# Editing a minibinder against an ATPase delta/epsilon subunit

The target is the delta/epsilon subunit of an H+-transporting two-sector ATPase from the Microgenomates group.

Target sequence, possibly a single domain: MANLISVVVRDRKGVVWEGQATAVTGRNVVGTFDVLPEHSNFISIISKKLIVKTADKKNREFNVESGIMQVRENKVMIYLGVK

Starting binder sequence: SLSVEEAVNMIKSLKKQIKMLKKLVEELEEMVKNGESLVDDDGFSFREALFAQADTFEEQVKEAMKTATKKEKKILKELLKEIKKMKKILEKYQ

Predicted complex (target, then binder):
């Protein structure tokens, strides 16, 4: 049925949010992109906004000045940089 | 090679991304100064992620140099210098 992604969003202070998601939307130099379950591994610098569609089908939005996202298997790790 | 417009946009994109990477490397250096962990419970390594991204940018800069004008090569060489400096910093904090 619906597959889930394990997501950890952290910043300088630690974990800001952690949970299961159906999708993660990021923005990089190419534009907006979606990470869905079984997405290929990759790493991207991200900026502007990060959106996590949580397992309960709600959106969580995070502002990103300079961040990095790492996708590995069904795990997504995000570091939200300052400034 | 790519069109002139595509080449200019790619270099602008590289400059912007490398600037963001620099900010993140500076944050990593601050984390090290404060004794903060660079690895979380799930094995995410901030240092490794930044290093991998720096590698990717280095390859993109080298590729762009193959078809770059003289003016563009000057910019790309400065970017490459910045990337290599960041990689040395990141290697220091293994």
């Amino acid at each position: 049925m619906a597959n889930l992604i394990s997501v950890v969003v952290r910043d300088r202070k630690g974990v800001v949010w952690e949970g299961q998601a159906t999708a993660v939307t990021g923005r990089n130099v190419v534009g907006t992109f979606d990470v869905l379950p079984e997405h290929s591994n990759f790493i991207s610098i991200i900026s502007k906004k990060l959106i996590v569609k949580t397992a309960d089908k709600k959106n969580r939005e995070f502002n990103v000045e300079s961040g990095i996202m790492q996708v590995r298997e069904n795990k997504v790790m995000i570091y939200l940089g300052v400034k | 090679s790519l069109s002139v417009e595509e080449a200019v946009n790619m270099i602008k994109s590289l400059k912007k991304q490398i600037k963001m990477l620099k900010k993140l490397v500076e944050e990593l250096e601050e984390m090290v100064k404060n004794g903060e962990s660079l690895v979380d419970d799930d094995g995410f390594s901030f240092r490794e992620a930044l290093f991998a991204q720096a590698d990717t940018f280095e390859e993109q800069v080298k590729e762009a140099m193959k078809t770059a004008t003289k003016k563009e090569k000057k910019i790309l060489k400065e970017l490459l210098k910045e990337i290599k400096k960041m990689k040395k910093i990141l290697e220091k904090y293994q």

Every structure and every verdict on binding here is computed, not measured.

## Mutant 1

What happens when the starting binder, our first baseline, takes L24F, E36D, D42E and F46L?

It becomes a poorer predicted binder. The shorter D36 loses the salt bridge to target R12, and L46 keeps target Y79 but lets go of I68. E42 gains a salt bridge to target K75 and F24 reaches target G81, apparently without making up the difference. The baseline stays.

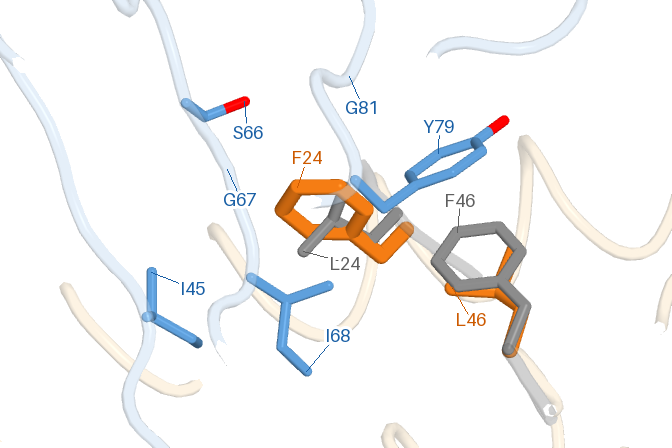
L24F and F46L near target S66, I68 and Y79, with old side chains gray, new ones orange and target residues blue. Here and below, any dashes link polar atoms that lie close in one sampled model; the discussion ignores those that don't recur across predictions.

## Mutant 2

How does the binder fare with K23S and E30D in its first helix?

The calculation strongly favors the pair. S23 gives up lysine's salt bridge to target E65, while D30 forms one with target R12, which glutamate only grazed. Binder F44 also gains target R72 and K75, and binder A49 gains target Q70. The shorter acid may place its charge better, though neither edit is tested alone. Both enter the baseline.

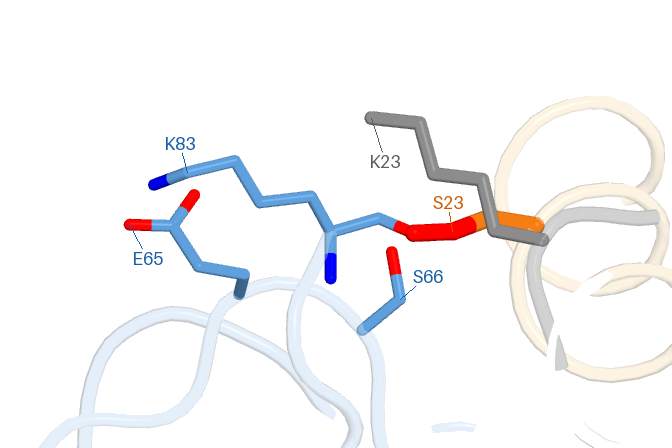
K23S beside target E65, S66 and K83.

## Mutant 3

What would you expect from S13F, M20R, D30S and V39S?

Predicted binding is about the same, so the baseline stands. F13 settles against target V29, and R20 adds target S47 to methionine's contacts. S30 trades the salt bridge with target R12 for a hydrogen bond, and S39 largely leaves target R10 as binder L38 meets it. Gains and losses may cancel.

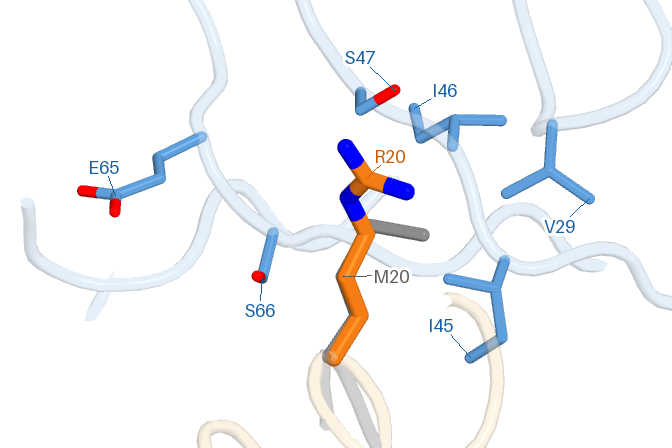
M20R among target I45, S47 and S66.

## Mutant 4

Where do L24F, F44A, A49E and A52S take us?

By the model, this mutant is far less likely to bind. It cannot be placed reliably, so only the old contacts guide us. Alanine cannot replace the loop's F44 ring against target Q70, R72, K75 and M77, and E49 brings a charge where alanine met the hydrophobic target I43 and I68. Either could be costly, as could enlarging L24.

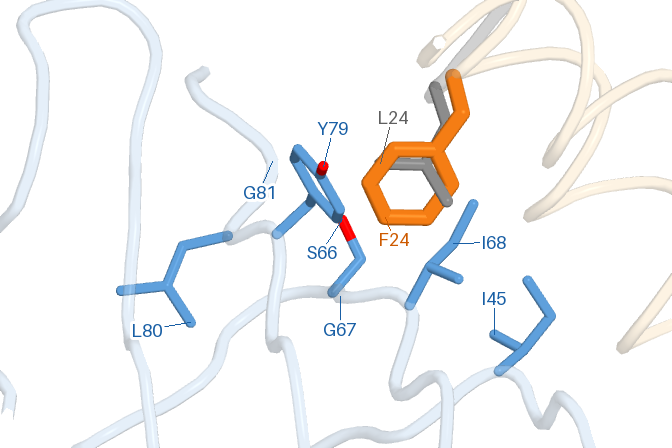
L24F with target S66, G67 and Y79.

## Mutant 5

Do M20I, L24S, D41Y and Q53R help or hurt?

They are predicted to diminish binding sharply, and no dependable complex emerges. In the baseline, L24 covers target S66, G67 and Y79, while M20 and Q53 both lean on target I45. A small polar serine would probably leave part of that surface bare, but the effects of the four edits cannot be separated.

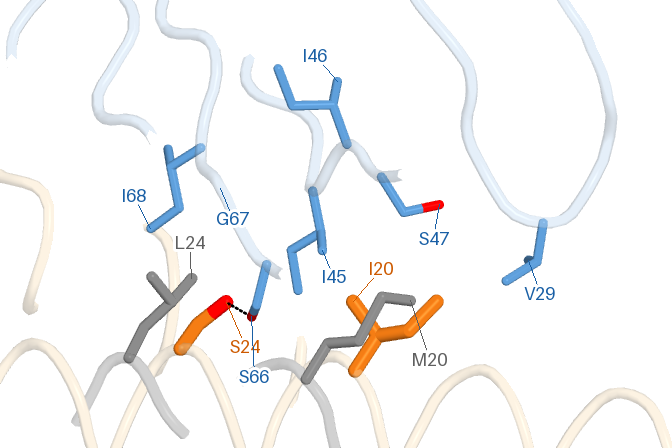
L24S and M20I near target I45, S66 and G67.

## Mutant 6

What follows from D40A in the loop and E91D in the third helix?

The calculation disfavors this mutant. A40 gains a contact with target R10, while position 91 has no lasting partner before or after. Despite added packing along the first helix, binder G43 loses its backbone hydrogen bond to target R72, and F44 leaves target Q70 and R72. A shifted loop may be the cost.

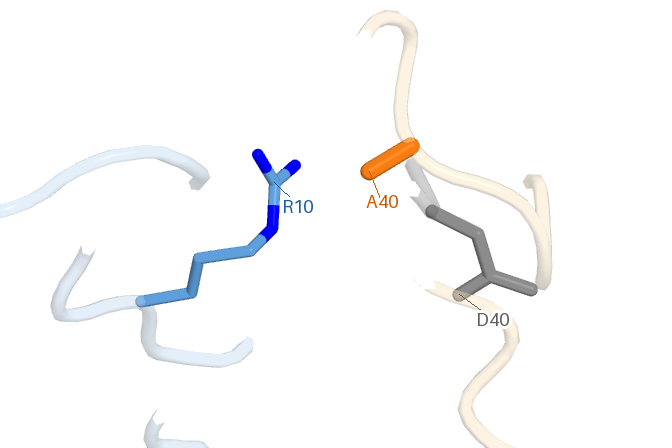
D40A beside target R10.

## Mutant 7

How does the target receive E27R and M31F?

The result is a much poorer predicted binder, with no trustworthy placement. Binder E27 had hydrogen-bonded to target Y79 and the backbone of V82, and M31 had rested on target R12. Arginine's side chain donates hydrogen bonds where glutamate's accepts them, so it plausibly mismatches this site. The rigid ring at 31 may contribute too.

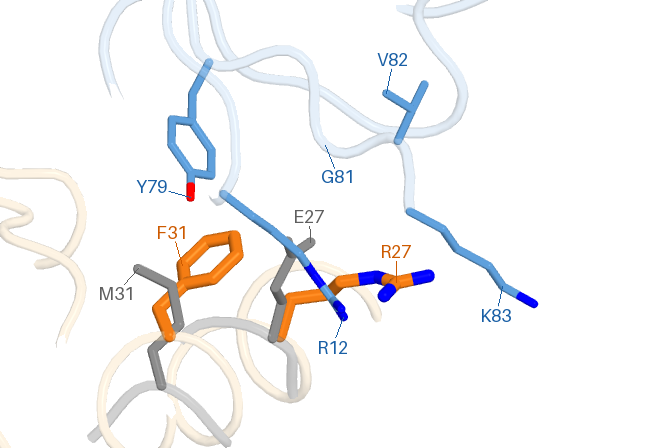
E27R and M31F near target R12, Y79 and V82.

## Mutant 8

What do Q17W and N34Q do to the prediction?

They leave predicted binding essentially level and are not kept. Q17 touched only target V29, whereas W17 also spreads over N28, I45, I46 and S47. Binder M20 loses target I45, and position 34 remains at the fringe of target R12. A wider footprint need not mean a better design.

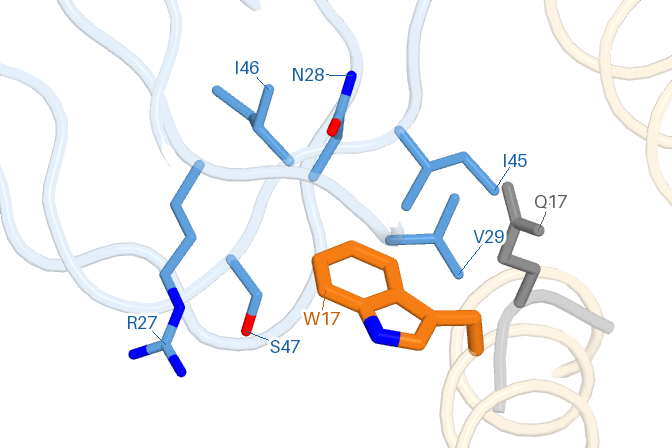
Q17W among target N28, V29, I45, I46 and S47.

## Mutant 9

Which way do G43L and A49M move things?

The model finds the mutant less likely to bind. M49 reaches target M69 and M77 but leaves I43, and L43 lacks glycine's backbone hydrogen bond to target R72. Binder F44 loses target Q70 and R72, and binder L24 loses target Y79. The added bulk may push neighboring residues out of place.

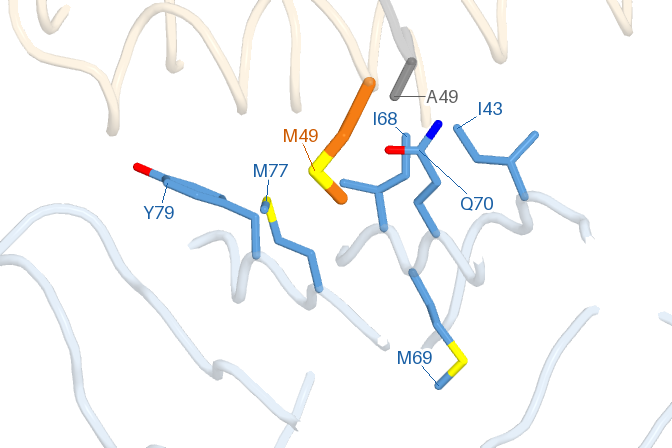
A49M with target I68, M69, Q70 and M77.

## Mutant 10

What comes of combining E36F, G43K, S45A and F57E?

The combination is heavily disfavored by the calculation. F36 lies against target R12 and K13 but cannot form glutamate's salt bridge. K43 drops the backbone hydrogen bond to target R72, and charged E57 hardly reaches target I45, which phenylalanine covered. Binder F44 also sheds contacts. These losses seem to outweigh a new salt bridge from binder D42 to target R10.

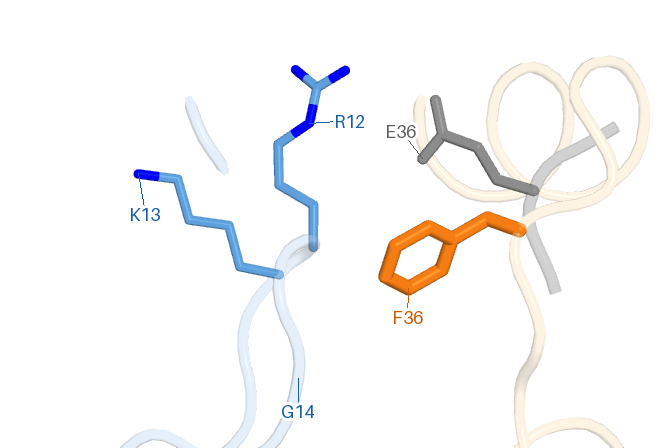
E36F beside target R12, K13 and G14.

## Mutant 11

And if the edits are M31G and D41E?

The calculation shows no clear preference, and the baseline holds. Glycine removes most of position 31's contact with target R12, although binder D30 now packs there. E41 exchanges packing on target M77 for a salt bridge to R10. Either methionine is dispensable or the new contacts compensate.

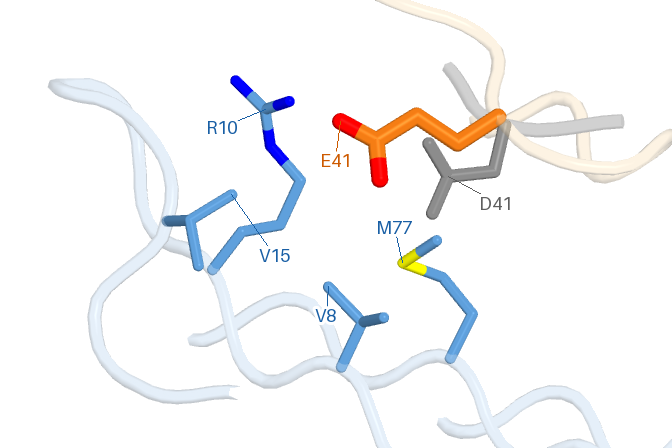
D41E near target R10 and M77.

## Mutant 12

How do S13A, K16E, M20H and F46L compare with the baseline?

They are predicted to boost binding, and all four are carried forward. H20 retains methionine's packing on target I45 and S66, adds S47, and hydrogen-bonds to S66 and the backbone of E65. A ring that both packs and makes polar contacts seems suited to this mixed surface, though the credit cannot be assigned.

A13 and E16 also close on target V29, and binder D40 gains a salt bridge to target R10. These gains come even as L46 loses target I68 and binder G43 loses its bond to target R72.

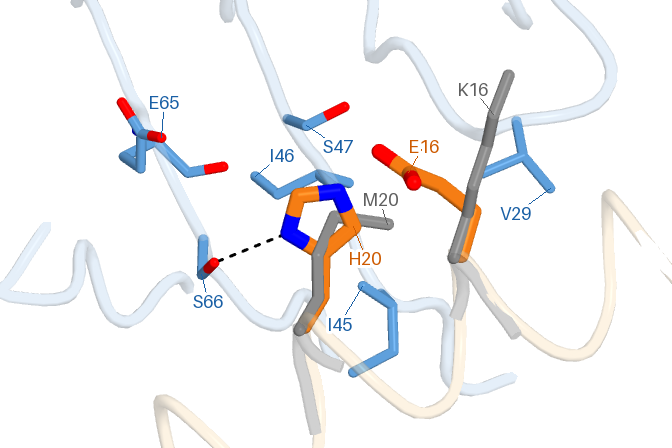
M20H and K16E with target V29, I45, S47, E65 and S66.

## Mutant 13

What is the effect of E27D and D40A on this new baseline?

Modelled binding hardly changes, and neither edit is kept. D27 packs less widely than glutamate but preserves the hydrogen bonds to target Y79 and the V82 backbone, suggesting that the acid matters more than its reach. A40 loses the salt bridge to target R10, but binder D42 takes it over, perhaps explaining why D40A is tolerated here.

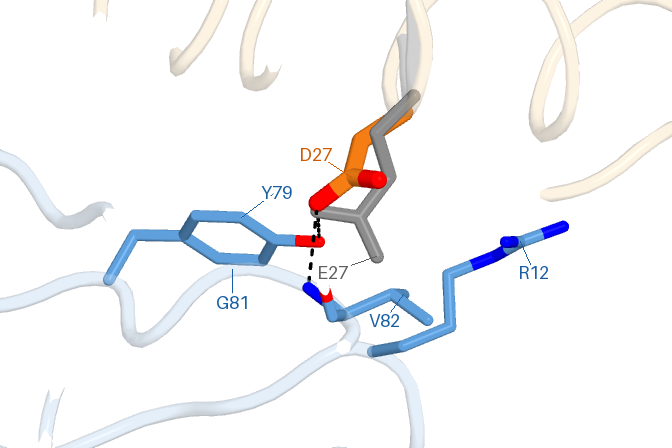
E27D among target R12, Y79, G81 and V82.

## Mutant 14

What should we make of H20N, E27Y, D30S and E36D?

Binding becomes far less likely by the model, which finds no convincing arrangement. The edits alter both binder residues that formed salt bridges with target R12, along with the hydrogen-bonding H20 and E27. Disturbing so many polar anchors probably leaves too little to orient the binder.

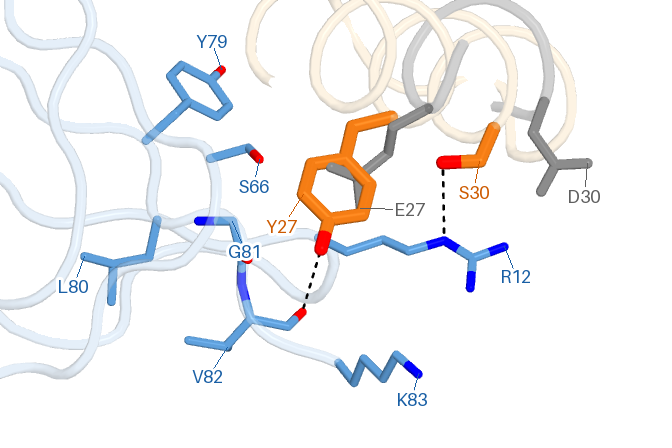
E27Y and D30S near target R12, Y79 and V82.

## Mutant 15

Where does a mutant with E16Q, H20F, L24F and A52I land?

It is a poorer predicted binder. F20 touches the same target residues as histidine but cannot make its hydrogen bonds. F24 reaches target G81 while binder E27 loses that contact, as in mutant 1, and here E27 also loses its bond to target V82. The larger ring may crowd its neighbor. I52 gains target I43, but Q16 slips off target V29.

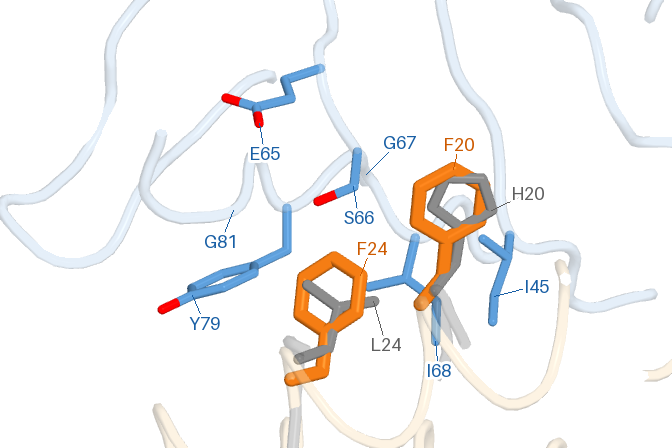
L24F and H20F with target I45, E65, S66, Y79 and G81.

## Mutant 16

How do A13K, E27Q, F44W and Q53H play out?

The set is predicted to diminish binding. Neutral Q27 keeps the hydrogen bond to target Y79 but loses the one to the V82 backbone, and binder H20 loses its bond to target E65. K13 still meets target V29. New hydrogen bonds from W44 to target Q70 and from H53 to the target I45 backbone apparently do not compensate.

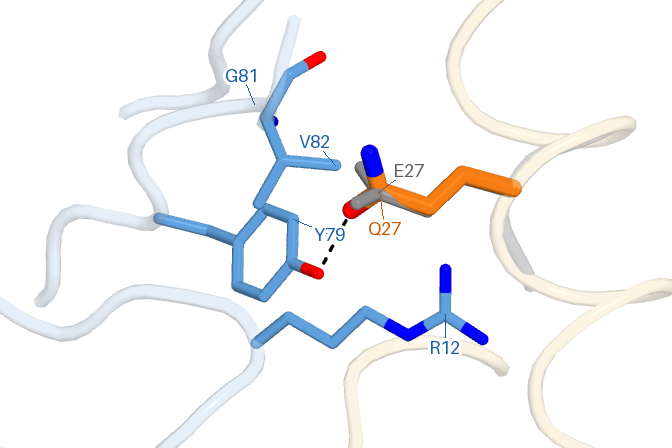
E27Q beside target R12, Y79 and V82.

## Mutant 17

What about A13W, Q17L, L24Q and D42F?

The calculation strongly disfavors them and yields no reliable geometry. Q24 puts a polar amide where leucine covered target S66, G67 and Y79, a plausible mismatch. The other edits add hydrophobic side chains at positions that faced target V29 and M77, and may share the blame.

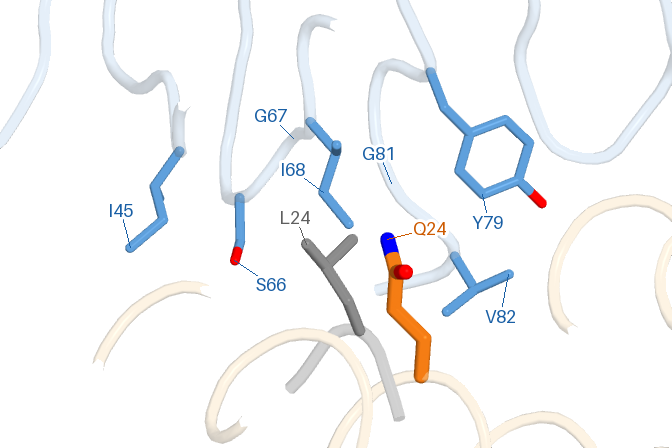
L24Q near target S66, G67 and Y79.

## Mutant 18

What do you predict for H20T and M31W?

This mutant is a far poorer predicted binder. T20 still touches target I45 and S66 but loses S47 and histidine's hydrogen bonds. W31 spans target R12 and Y79, while binder E27 loses its contact with R12. Lost polar bonds and crowding by tryptophan could both contribute.

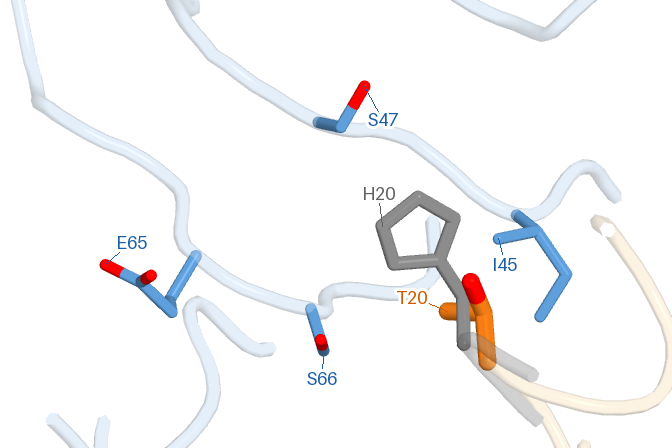
H20T among target I45, S47, E65 and S66.

## What the predictions favor

The best design is mutant 12, a far better predicted binder than the start, with a confidently modelled interface. It carries K23S and E30D together with S13A, K16E, M20H and F46L.

Final sequence: SLSVEEAVNMIKALKEQIKHLKSLVEELEDMVKNGESLVDDDGFSLREALFAQADTFEEQVKEAMKTATKKEKKILKELLKEIKKMKKILEKYQ

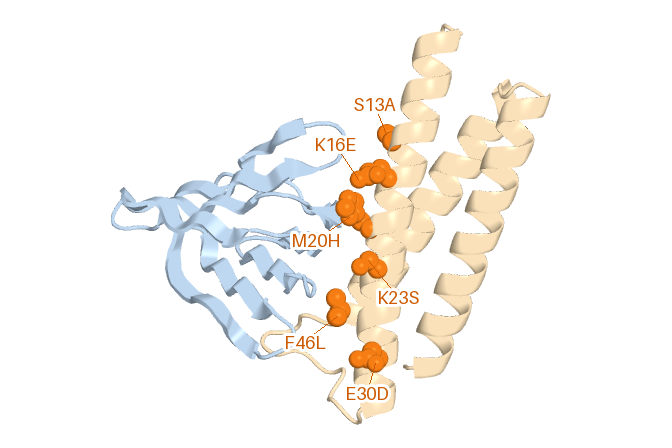
The final complex, with the target pale blue, the binder pale orange and side chains that differ from the start as orange spheres.

Every mutant combines edits, so preferences at single positions are inferences. On the binder's first helix, the predictions favor histidine at 20, packing on target I45 while hydrogen-bonding to S66 and the E65 backbone. They favor leucine at 24, over target G67 and Y79, and an acid of either length at 27, bonded to target Y79 and the V82 backbone.

Around this core, the favored design offers acids to the target's arginines: D30 and E36 to R12, and a loop acid to R10. Binder F44 covers target Q70 and M77. The second helix supplies hydrophobic side chains, with L46 on target Y79, A49 and L50 on target I68, and F57 on target I45.

The predictions argue against aromatic or polar replacements for L24, removing the acid at 27, replacing H20 or E36, placing large rings at 31, and loop edits that pull F44 off target Q70. Extra bulk alone brings no expected gain in binding, especially when existing hydrogen bonds and salt bridges are lost along the way.